# Side-chain changes in a minibinder against a GGDEF family protein

The starting design was a 68-residue minibinder that laid two helices against a largely helical surface of its target, a GGDEF family protein from Pseudomonadota.

Target sequence: MGRAARSHESDAPPSDPAMTSREAARMLGVSITTAQMWMETGMLASWKTPGGHRRTRLSSVMSLLGHNGAKQSGPAAVQPAAVAQTPEAASTDEARQAPLMAQAKTGTQAEARFHRLTWLASELLEVPIALVTFQTAELQIFHAAHGLNIAATPRSWAFCNYADMDEDVFTVADASKDARFANNPMVTSAPFIRFYAAVPLMYQGKAFGSLCIIDTEARLLRSQERRALQELAALATDMMALQLMELQQH

Starting binder: QKNFKSPRMKKVFQALKELLQSLLKQLKNSSDSPEYKIIKKKAKRLLERFKELFEDNGFYFFFFVDDQ

The two are predicted to dock like this:
């Protein structure tokens, strides 16, 4: 009689194969160097074989892409499906009040340092939200976040899509009055972005992501605030370069 | 009126100090590849710059000097 499947027993996926950094890069739409960086920094869960090569699981890659694995573990993948929807207002408000530690629960010292960096940016620049972001073809991924409890958004929601490659600091004084962003879901719904500024993070001559600050009130970025953001972005770049050098020692 | 910074800025200085100390400790344990030497030099310069901020009473000096 089979009724059912209402629970499950579910089908774990038919196996959760191990994948190389090259295979992960292909699926994620990034360079092999970027995938290796994500694996070493803990953004993509991974391990090393006895021969020193990095591996990840298909389920981990799918979770980063926003697909559910068979027992999706957490709100870290917080649903890039939540990505298709408005970020929750509650996560915004509680994250503003919560200590940085509540959001830095990943496993590595490098991940903890990036979360601390976003807290520093939030406090120094007096903004409620600060992010270190990475981009794939489909997603803007929040490698570290203070003030938001979201792991990713669709790539089309990223403000930095409009940044000129040669700008030092990209800014938007009031996103609700900017034709590029006035209909952006993060502007019309929680977190109700108004002010945005970002500095690209560069590694080996390529931008791999951004350090961003965000406010729910319109403002201008003063010259000394611009300089402070650039210095924190340089620190983030140096932190990432150090992690990649440790990767290459294998 | 003078003083040591607001409580917020004092927390910022302490957290930045801890972050830089953690990086410096990691750099001391790294191999001596050319890339490590370059990054180590950059991190050391950044630490010295922020150490001056602690000794010169903070980010307010840093903020105002960059446009002068």
């Amino acid at each position: 009689m089979g009724r059912a499947a209402r629970s499950h027993e579910s089908d774990a996926p038919p196996s959760d194969p191990a994948m190389t950094s090259r295979e992960a890069a292909r699926m994620l739409g990034v360079s092999i160097t970027t995938a290796q960086m994500w694996m070493e920094t803990g953004m993509l869960a991974s391990w090393k074989t006895p021969g020193g090569h990095r591996r990840t699981r298909l389920s981990s890659v799918m979770s980063l892409l926003g697909h559910n694995g068979a027992k999706q573990s957490g709100p870290a993948a917080v649903q890039p499906a939540a990505v298709a929807q408005t970020p929750e207002a509650a996560s915004t408000d509680e994250a503003r009040q919560a200590p940085l530690m509540a959001q830095a629960k990943t496993g590595t010292q490098a991940e903890a340092r990036f979360h601390r960096l976003t807290w520093l940016a939030s406090e120094l620049l007096e903004v409620p939200i600060a992010l270190v972001t990475f981009q794939t073809a489909e997603l803007q991924i929040f490698h570290a976040a203070h003030g938001l409890n979201i792991a990713a958004t669709p790539r089309s929601w990223a403000f930095c899509n409009y940044a000129d490659m040669d700008e030092d600091v990209f800014t938007v004084a009031d996103a609700s009055k900017d034709a590029r962003f006035a209909n952006n879901p993060m502007v019309t719904s929680a977190p109700f972005i108004r002010f945005y500024a970002a500095v690209p993070l560069m590694y080996q001559g390529k931008a791999f992501g951004s350090l961003c600050i965000i406010d729910t009130e319109a403002r201008l970025l003063r010259s000394q605030e611009r300089r402070a953001l650039q210095e924190l972005a340089a620190l983030a770049t140096d932190m990432m370069a150090l992690q990649l050098m440790e990767l290459q020692q294998h | 009126q003078k003083n040591f910074k607001s409580p917020r800025m004092k927390k910022v200085f302490q957290a930045l100090k801890e972050l830089l100390q953690s990086l410096l400790k990691q750099l001391k344990n790294s191999s001596d590849s050319p890339e490590y030497k370059i990054i180590k030099k950059k991190a050391k310069r950044l630490l010295e710059r922020f150490k001056e901020l602690f000794e010169d009473n903070g980010f307010y000096f840093f903020f105002f000097v960059d446009d002068q």

On the binder's first helix, Val12, Leu16, Leu19, Leu20, Leu23 and Leu27 covered a hydrophobic strip formed by target Leu120, Leu124, Leu235, Met239 and Leu242. The second helix followed the target from Glu231 to Gln249. Binder Arg8, Glu18 and Arg49 formed salt bridges with target Glu123, Arg116 and Glu231, respectively.

All structures, gains, losses and ties described here were computed, not measured. Each design was made from the best one so far, called the reference, and replaced it only by ranking higher.

## 1. Alanine 43 to leucine

Binder Ala43, on the second helix, had no stable contact with the target. The leucine design ranked higher and became the reference. Leu43 only grazed target Leu235, so the gain may have come from filling space or supporting the binder's own fold.

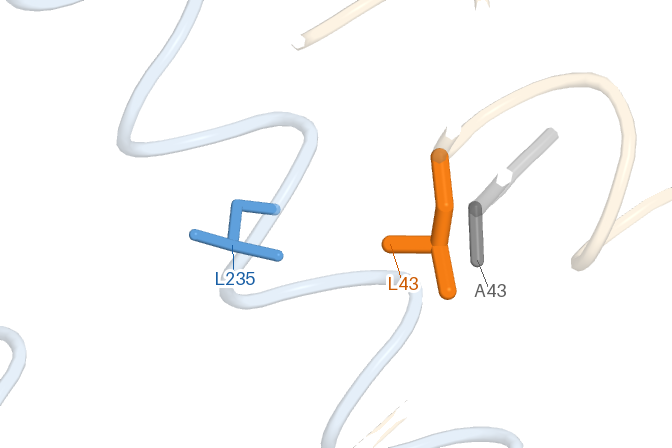
Alanine 43 to leucine near target Leu235, with the old side chain gray, the new one orange and the target blue. The close-ups each come from a single predicted structure, whose polar contacts are dashed; the discussion ignores those that don't recur across predictions.

## 2. Leucine 23 to tyrosine and glutamate 35 to lysine

Binder Leu23 rested against target Arg113 and Met239, and binder Glu35 against Met245. The pair ranked far lower, and the binder could not be placed reliably. Tyrosine may have been too bulky, but its effect could not be separated from the charge reversal.

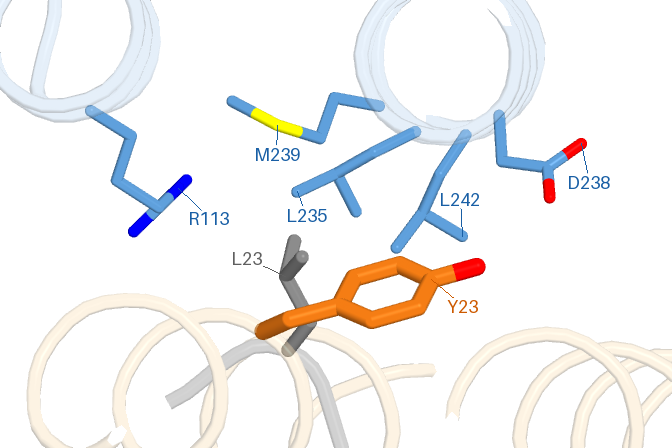
Leucine 23 to tyrosine among target Arg113, Met239 and Leu242.

## 3. Alanine 15 to serine

Binder Ala15 lay against target Trp119. Serine left the ranking about level and was not kept. It retained that contact and made a backbone hydrogen bond with target Arg116, suggesting that the site tolerated a small polar group.

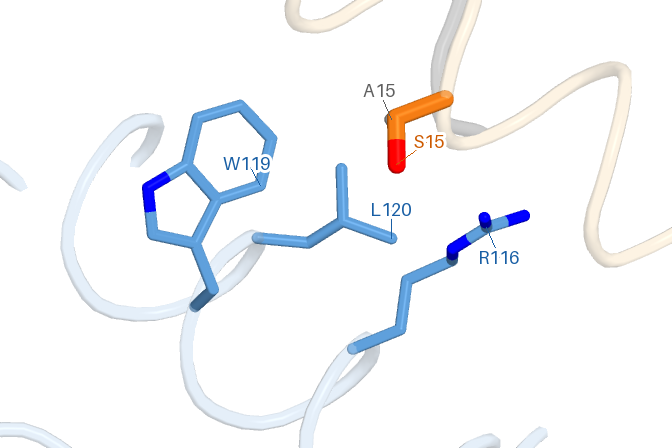
Alanine 15 to serine beside target Arg116, Trp119 and Leu120.

## 4. Leucine 19 to glutamate and leucine 23 to asparagine

Both binder leucines touched target Arg113, and Leu23 also met Met239. Together the changes were expected to hurt greatly. No dependable binding arrangement emerged, plausibly because two polar groups were costly to bury in the middle of the hydrophobic face.

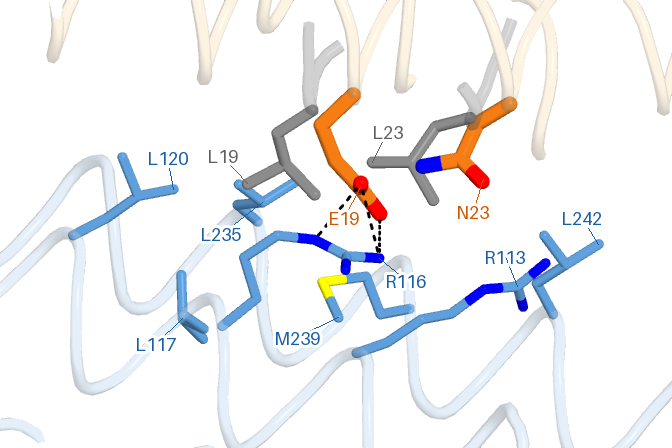
Leucine 19 to glutamate and leucine 23 to asparagine near target Arg113, Arg116 and Met239.

## 5. Tyrosine 36 to asparagine

Early in the second helix, binder Tyr36 covered target Leu242 and Met245 and hydrogen-bonded to Gln249. The design ranked lower, with its position on the target uncertain. Asparagine was probably too short and polar to replace the ring.

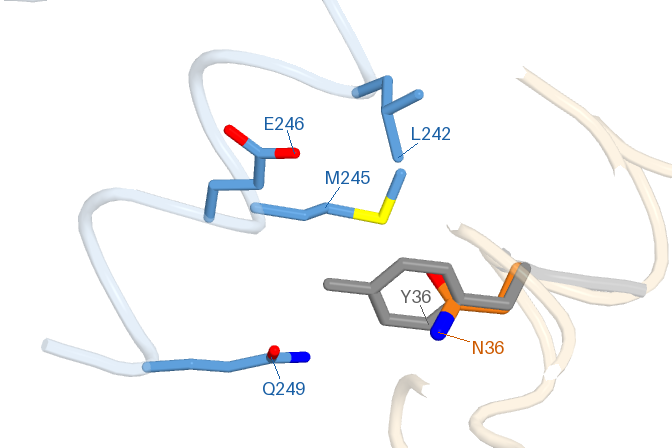
Tyrosine 36 to asparagine near target Leu242, Met245 and Gln249.

## 6. Glutamine 26 to glutamate and leucine 46 to arginine

Binder Gln26 hydrogen-bonded to target Arg113 and Glu246, while binder Leu46 touched Glu231 and Leu235. The pair was expected to help, and both changes were carried forward.

Glu26 formed a salt bridge with target Arg113, although it also sat near the like-charged Glu246. Arg46 bridged target Glu231 and Asp238 and lay against Ala234. Better charge pairing was the likely reason, but neither change was tested alone.

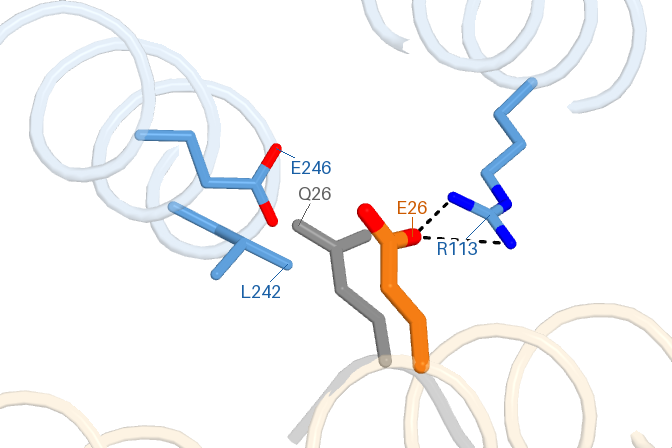
Glutamine 26 to glutamate with target Arg113, Leu242 and Glu246.

## 7. Leucine 16 to phenylalanine

Binder Leu16 sat against target Leu120. With phenylalanine, the design ranked lower. The ring still met Leu120, and binder Phe59 gained contact with target Leu124, so the contacts did not explain the loss.

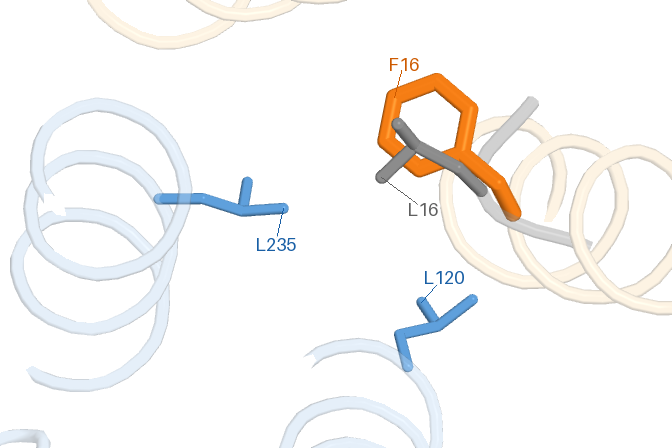
Leucine 16 to phenylalanine near target Leu120 and Leu235.

## 8. Leucine 23 to isoleucine

Binder Leu23 contacted target Arg113 and Met239. Its isomer ranked about the same, and the reference stood. Ile23 reached both partners, suggesting that similar size and hydrophobicity mattered more than branching.

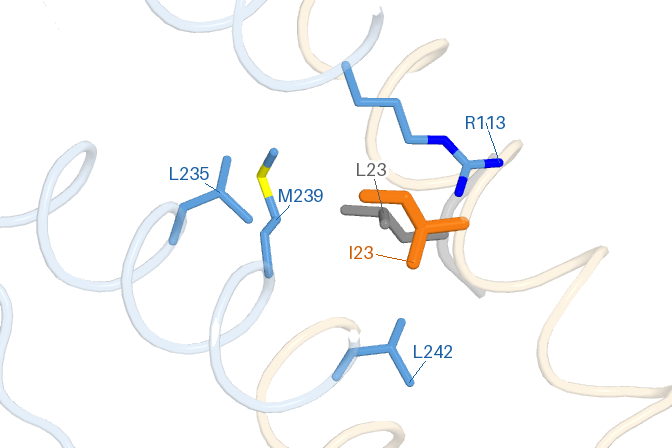
Leucine 23 to isoleucine beside target Arg113 and Met239.

## 9. Leucine 20 to methionine and leucine 43 to alanine

Binder Leu20 leaned on target Leu235, while binder Leu43 brushed Leu235 and Asp238. This design ranked far below the reference.

Met20 had no lasting target contact, and Ala43 only skimmed Asp238. Binder Leu19 gained target Leu117, but binder Leu23 and Lys42 lost their packing against Arg113 and Asp238, respectively. Undoing the change from design 1 probably contributed, while the share due to methionine remained unknown.

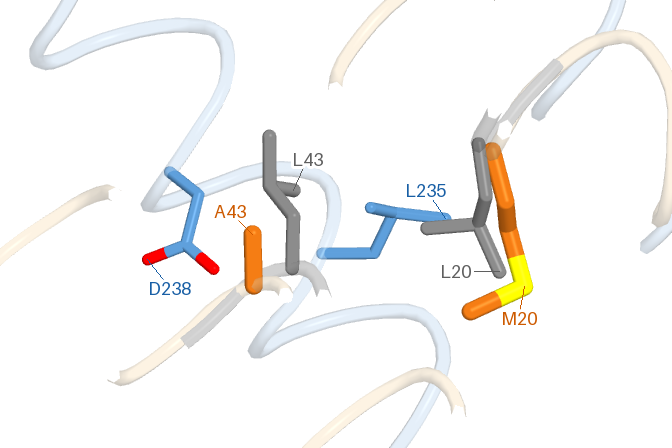
Leucine 20 to methionine and leucine 43 to alanine near target Leu235 and Asp238.

## 10. Isoleucine 39 to glutamate

On the second helix, binder Ile39 covered target Ala241, Leu242 and Met245. The change was expected to hurt. Glu39 kept the latter two contacts but brought negative charge near target Asp238, so repulsion and partial burial of the charge were likely costs.

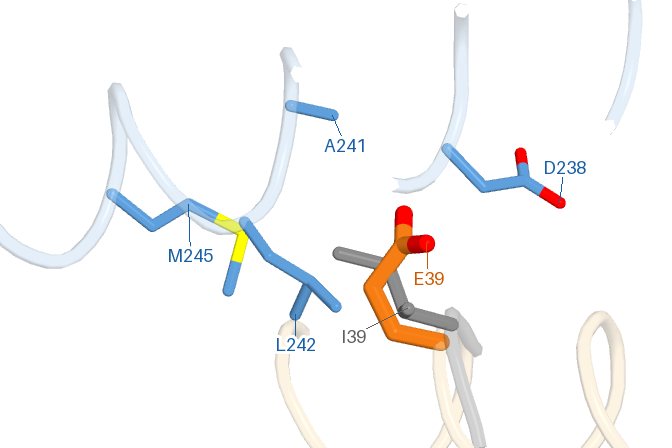
Isoleucine 39 to glutamate among target Asp238, Ala241, Leu242 and Met245.

## 11. Serine 30 to phenylalanine

Binder Ser30, at the end of the first helix, made no consistent target contact. The phenylalanine design ranked higher and became the reference. Its ring spread over target Leu242, Met245, Glu246 and Gln249, while binder Tyr36 lost Leu242 and Met245. Phe30 apparently covered this patch more effectively.

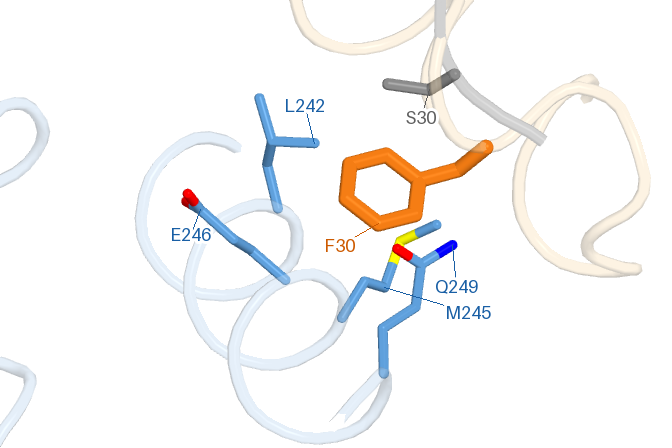
Serine 30 to phenylalanine with target Leu242, Met245, Glu246 and Gln249.

## 12. Leucine 23 to serine

Binder Leu23 still lay against target Arg113 and Met239. Serine ranked lower. It made only glancing contact with those residues and Leu242, probably leaving a gap that a new contact between binder Glu26 and target Gln109 did not offset.

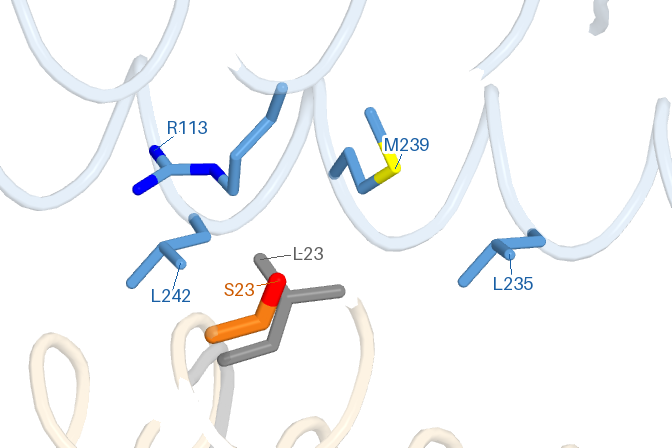
Leucine 23 to serine near target Arg113, Met239 and Leu242.

## 13. Alanine 15 to glutamate

Binder Ala15 touched target Trp119. Glutamate was expected to be neutral and was not adopted. It kept that contact and added a salt bridge and a backbone hydrogen bond with target Arg116. Exposure to water may have made these additions worth little.

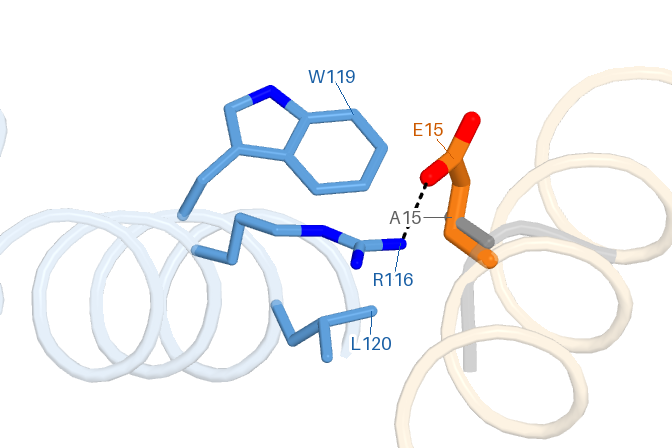
Alanine 15 to glutamate beside target Arg116 and Trp119.

## 14. Phenylalanine 30 to tryptophan

Binder Phe30 covered target Leu242, Met245, Glu246 and Gln249. The larger ring was expected to hurt. Trp30 met only target Glu246 and His250, suggesting a poor fit to the hydrophobic patch. Binder Arg49 also came near the like-charged target Arg227.

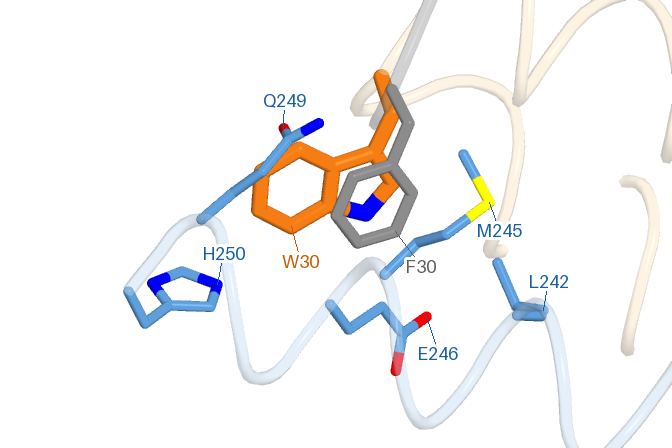
Phenylalanine 30 to tryptophan near target Leu242, Met245, Glu246 and His250.

## 15. Valine 12 to glutamate

Early in the first helix, binder Val12 rested on target Glu123. The design ranked far lower and gave no trustworthy placement. An acid beside Glu123 and the neighboring target leucines would probably have been both repelled and poorly hydrated.

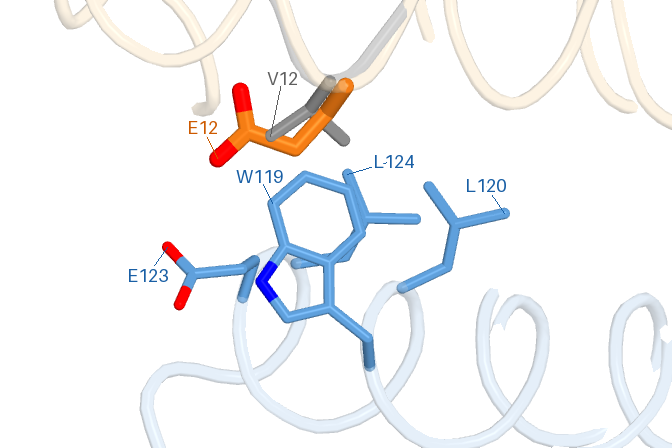
Valine 12 to glutamate near target Leu120, Glu123 and Leu124.

## 16. Isoleucine 39 to leucine and asparagine 57 to aspartate

Binder Ile39 touched target Ala241 and Met245, while binder Asn57 just reached Gln224. The pair ranked higher, and both changes entered the reference. Leu39 settled against target Asp238, Ala241 and Leu242, whereas Asp57 had no persistent target contact. Altered packing or charge could have helped, but no design separated the two.

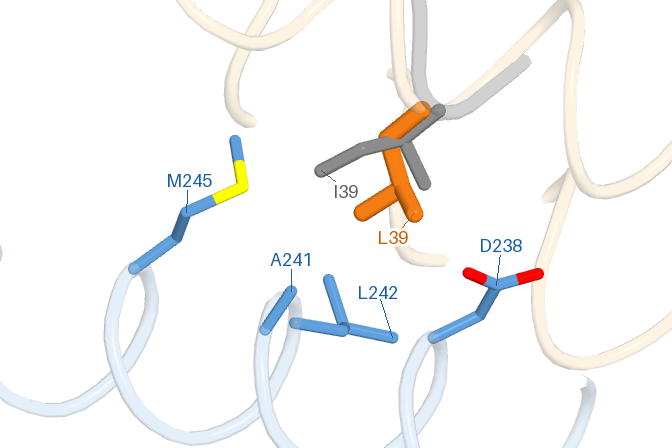
Isoleucine 39 to leucine among target Asp238, Ala241, Leu242 and Met245.

## 17. Leucine 23 to serine

In the updated reference, binder Leu23 retained target Arg113 and Met239 as partners. Serine was again expected to hurt. It scarcely reached target Arg113 and Leu242, and although binder Leu39 gained Met245, the missing hydrophobic bulk probably mattered more.

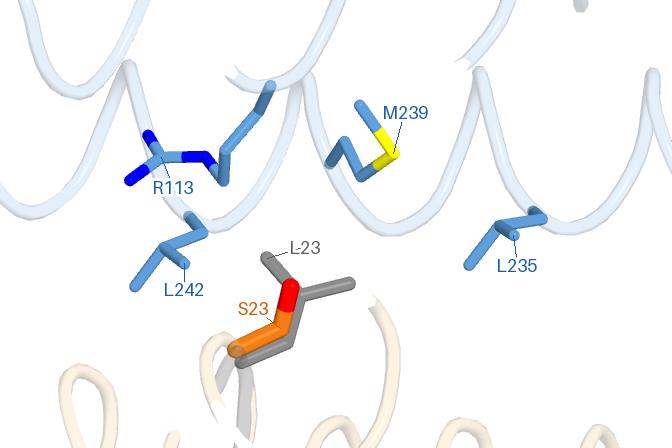
Leucine 23 to serine with target Arg113, Leu235, Met239 and Leu242.

## 18. Valine 12 to isoleucine

Binder Val12 contacted target Glu123. Isoleucine ranked roughly level with it and was not kept. Ile12 also reached target Leu124, suggesting room for an extra carbon but little benefit from it.

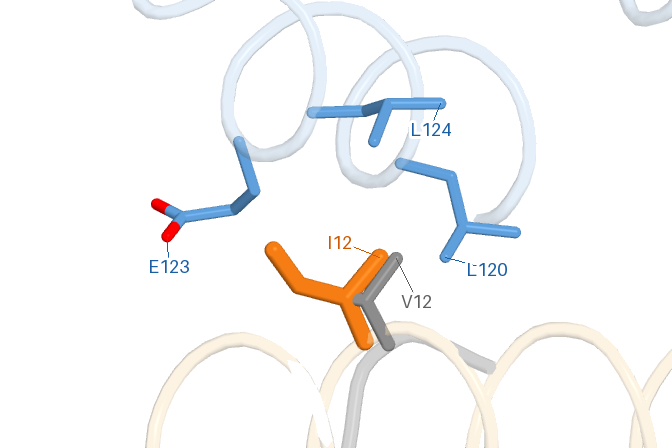
Valine 12 to isoleucine beside target Leu120, Glu123 and Leu124.

## The final design and what the predictions favored

Design 16 was the best overall, ranking far higher than the start with a confidently predicted interface. It carried six new residues: Glu26, Phe30, Leu39, Leu43, Arg46 and Asp57.

Final binder: QKNFKSPRMKKVFQALKELLQSLLKELKNFSDSPEYKILKKKLKRRLERFKELFEDDGFYFFFFVDDQ

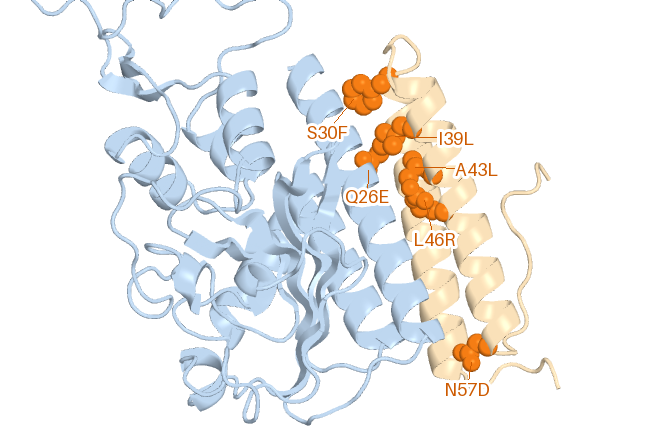
The final complex, with the target pale blue, the binder pale orange and side chains that differ from the start as orange spheres.

The predictions favored a continuous nonpolar face on the binder's first helix: valine or isoleucine at 12, leucine at 16, and leucine or isoleucine at 23, alongside the retained leucines at 19, 20 and 27. Phenylalanine at 30 extended this face over target Leu242 and Met245. On the second helix, leucine was preferred to alanine at 43, and an aliphatic side chain suited 39. Binder Phe50, Leu53 and Phe54 added packing but were never varied.

Around this core, the best model paired binder Glu26 with target Arg113, and binder Arg46 with target Glu231 and Asp238, although those changes were supported only jointly. Binder position 15 accepted alanine, serine or glutamate about equally.

The predictions argued against glutamate at binder positions 12 and 39, near acidic target residues, and against serine at 23. They also disfavored excess bulk, in the form of phenylalanine at 16 or tryptophan at 30.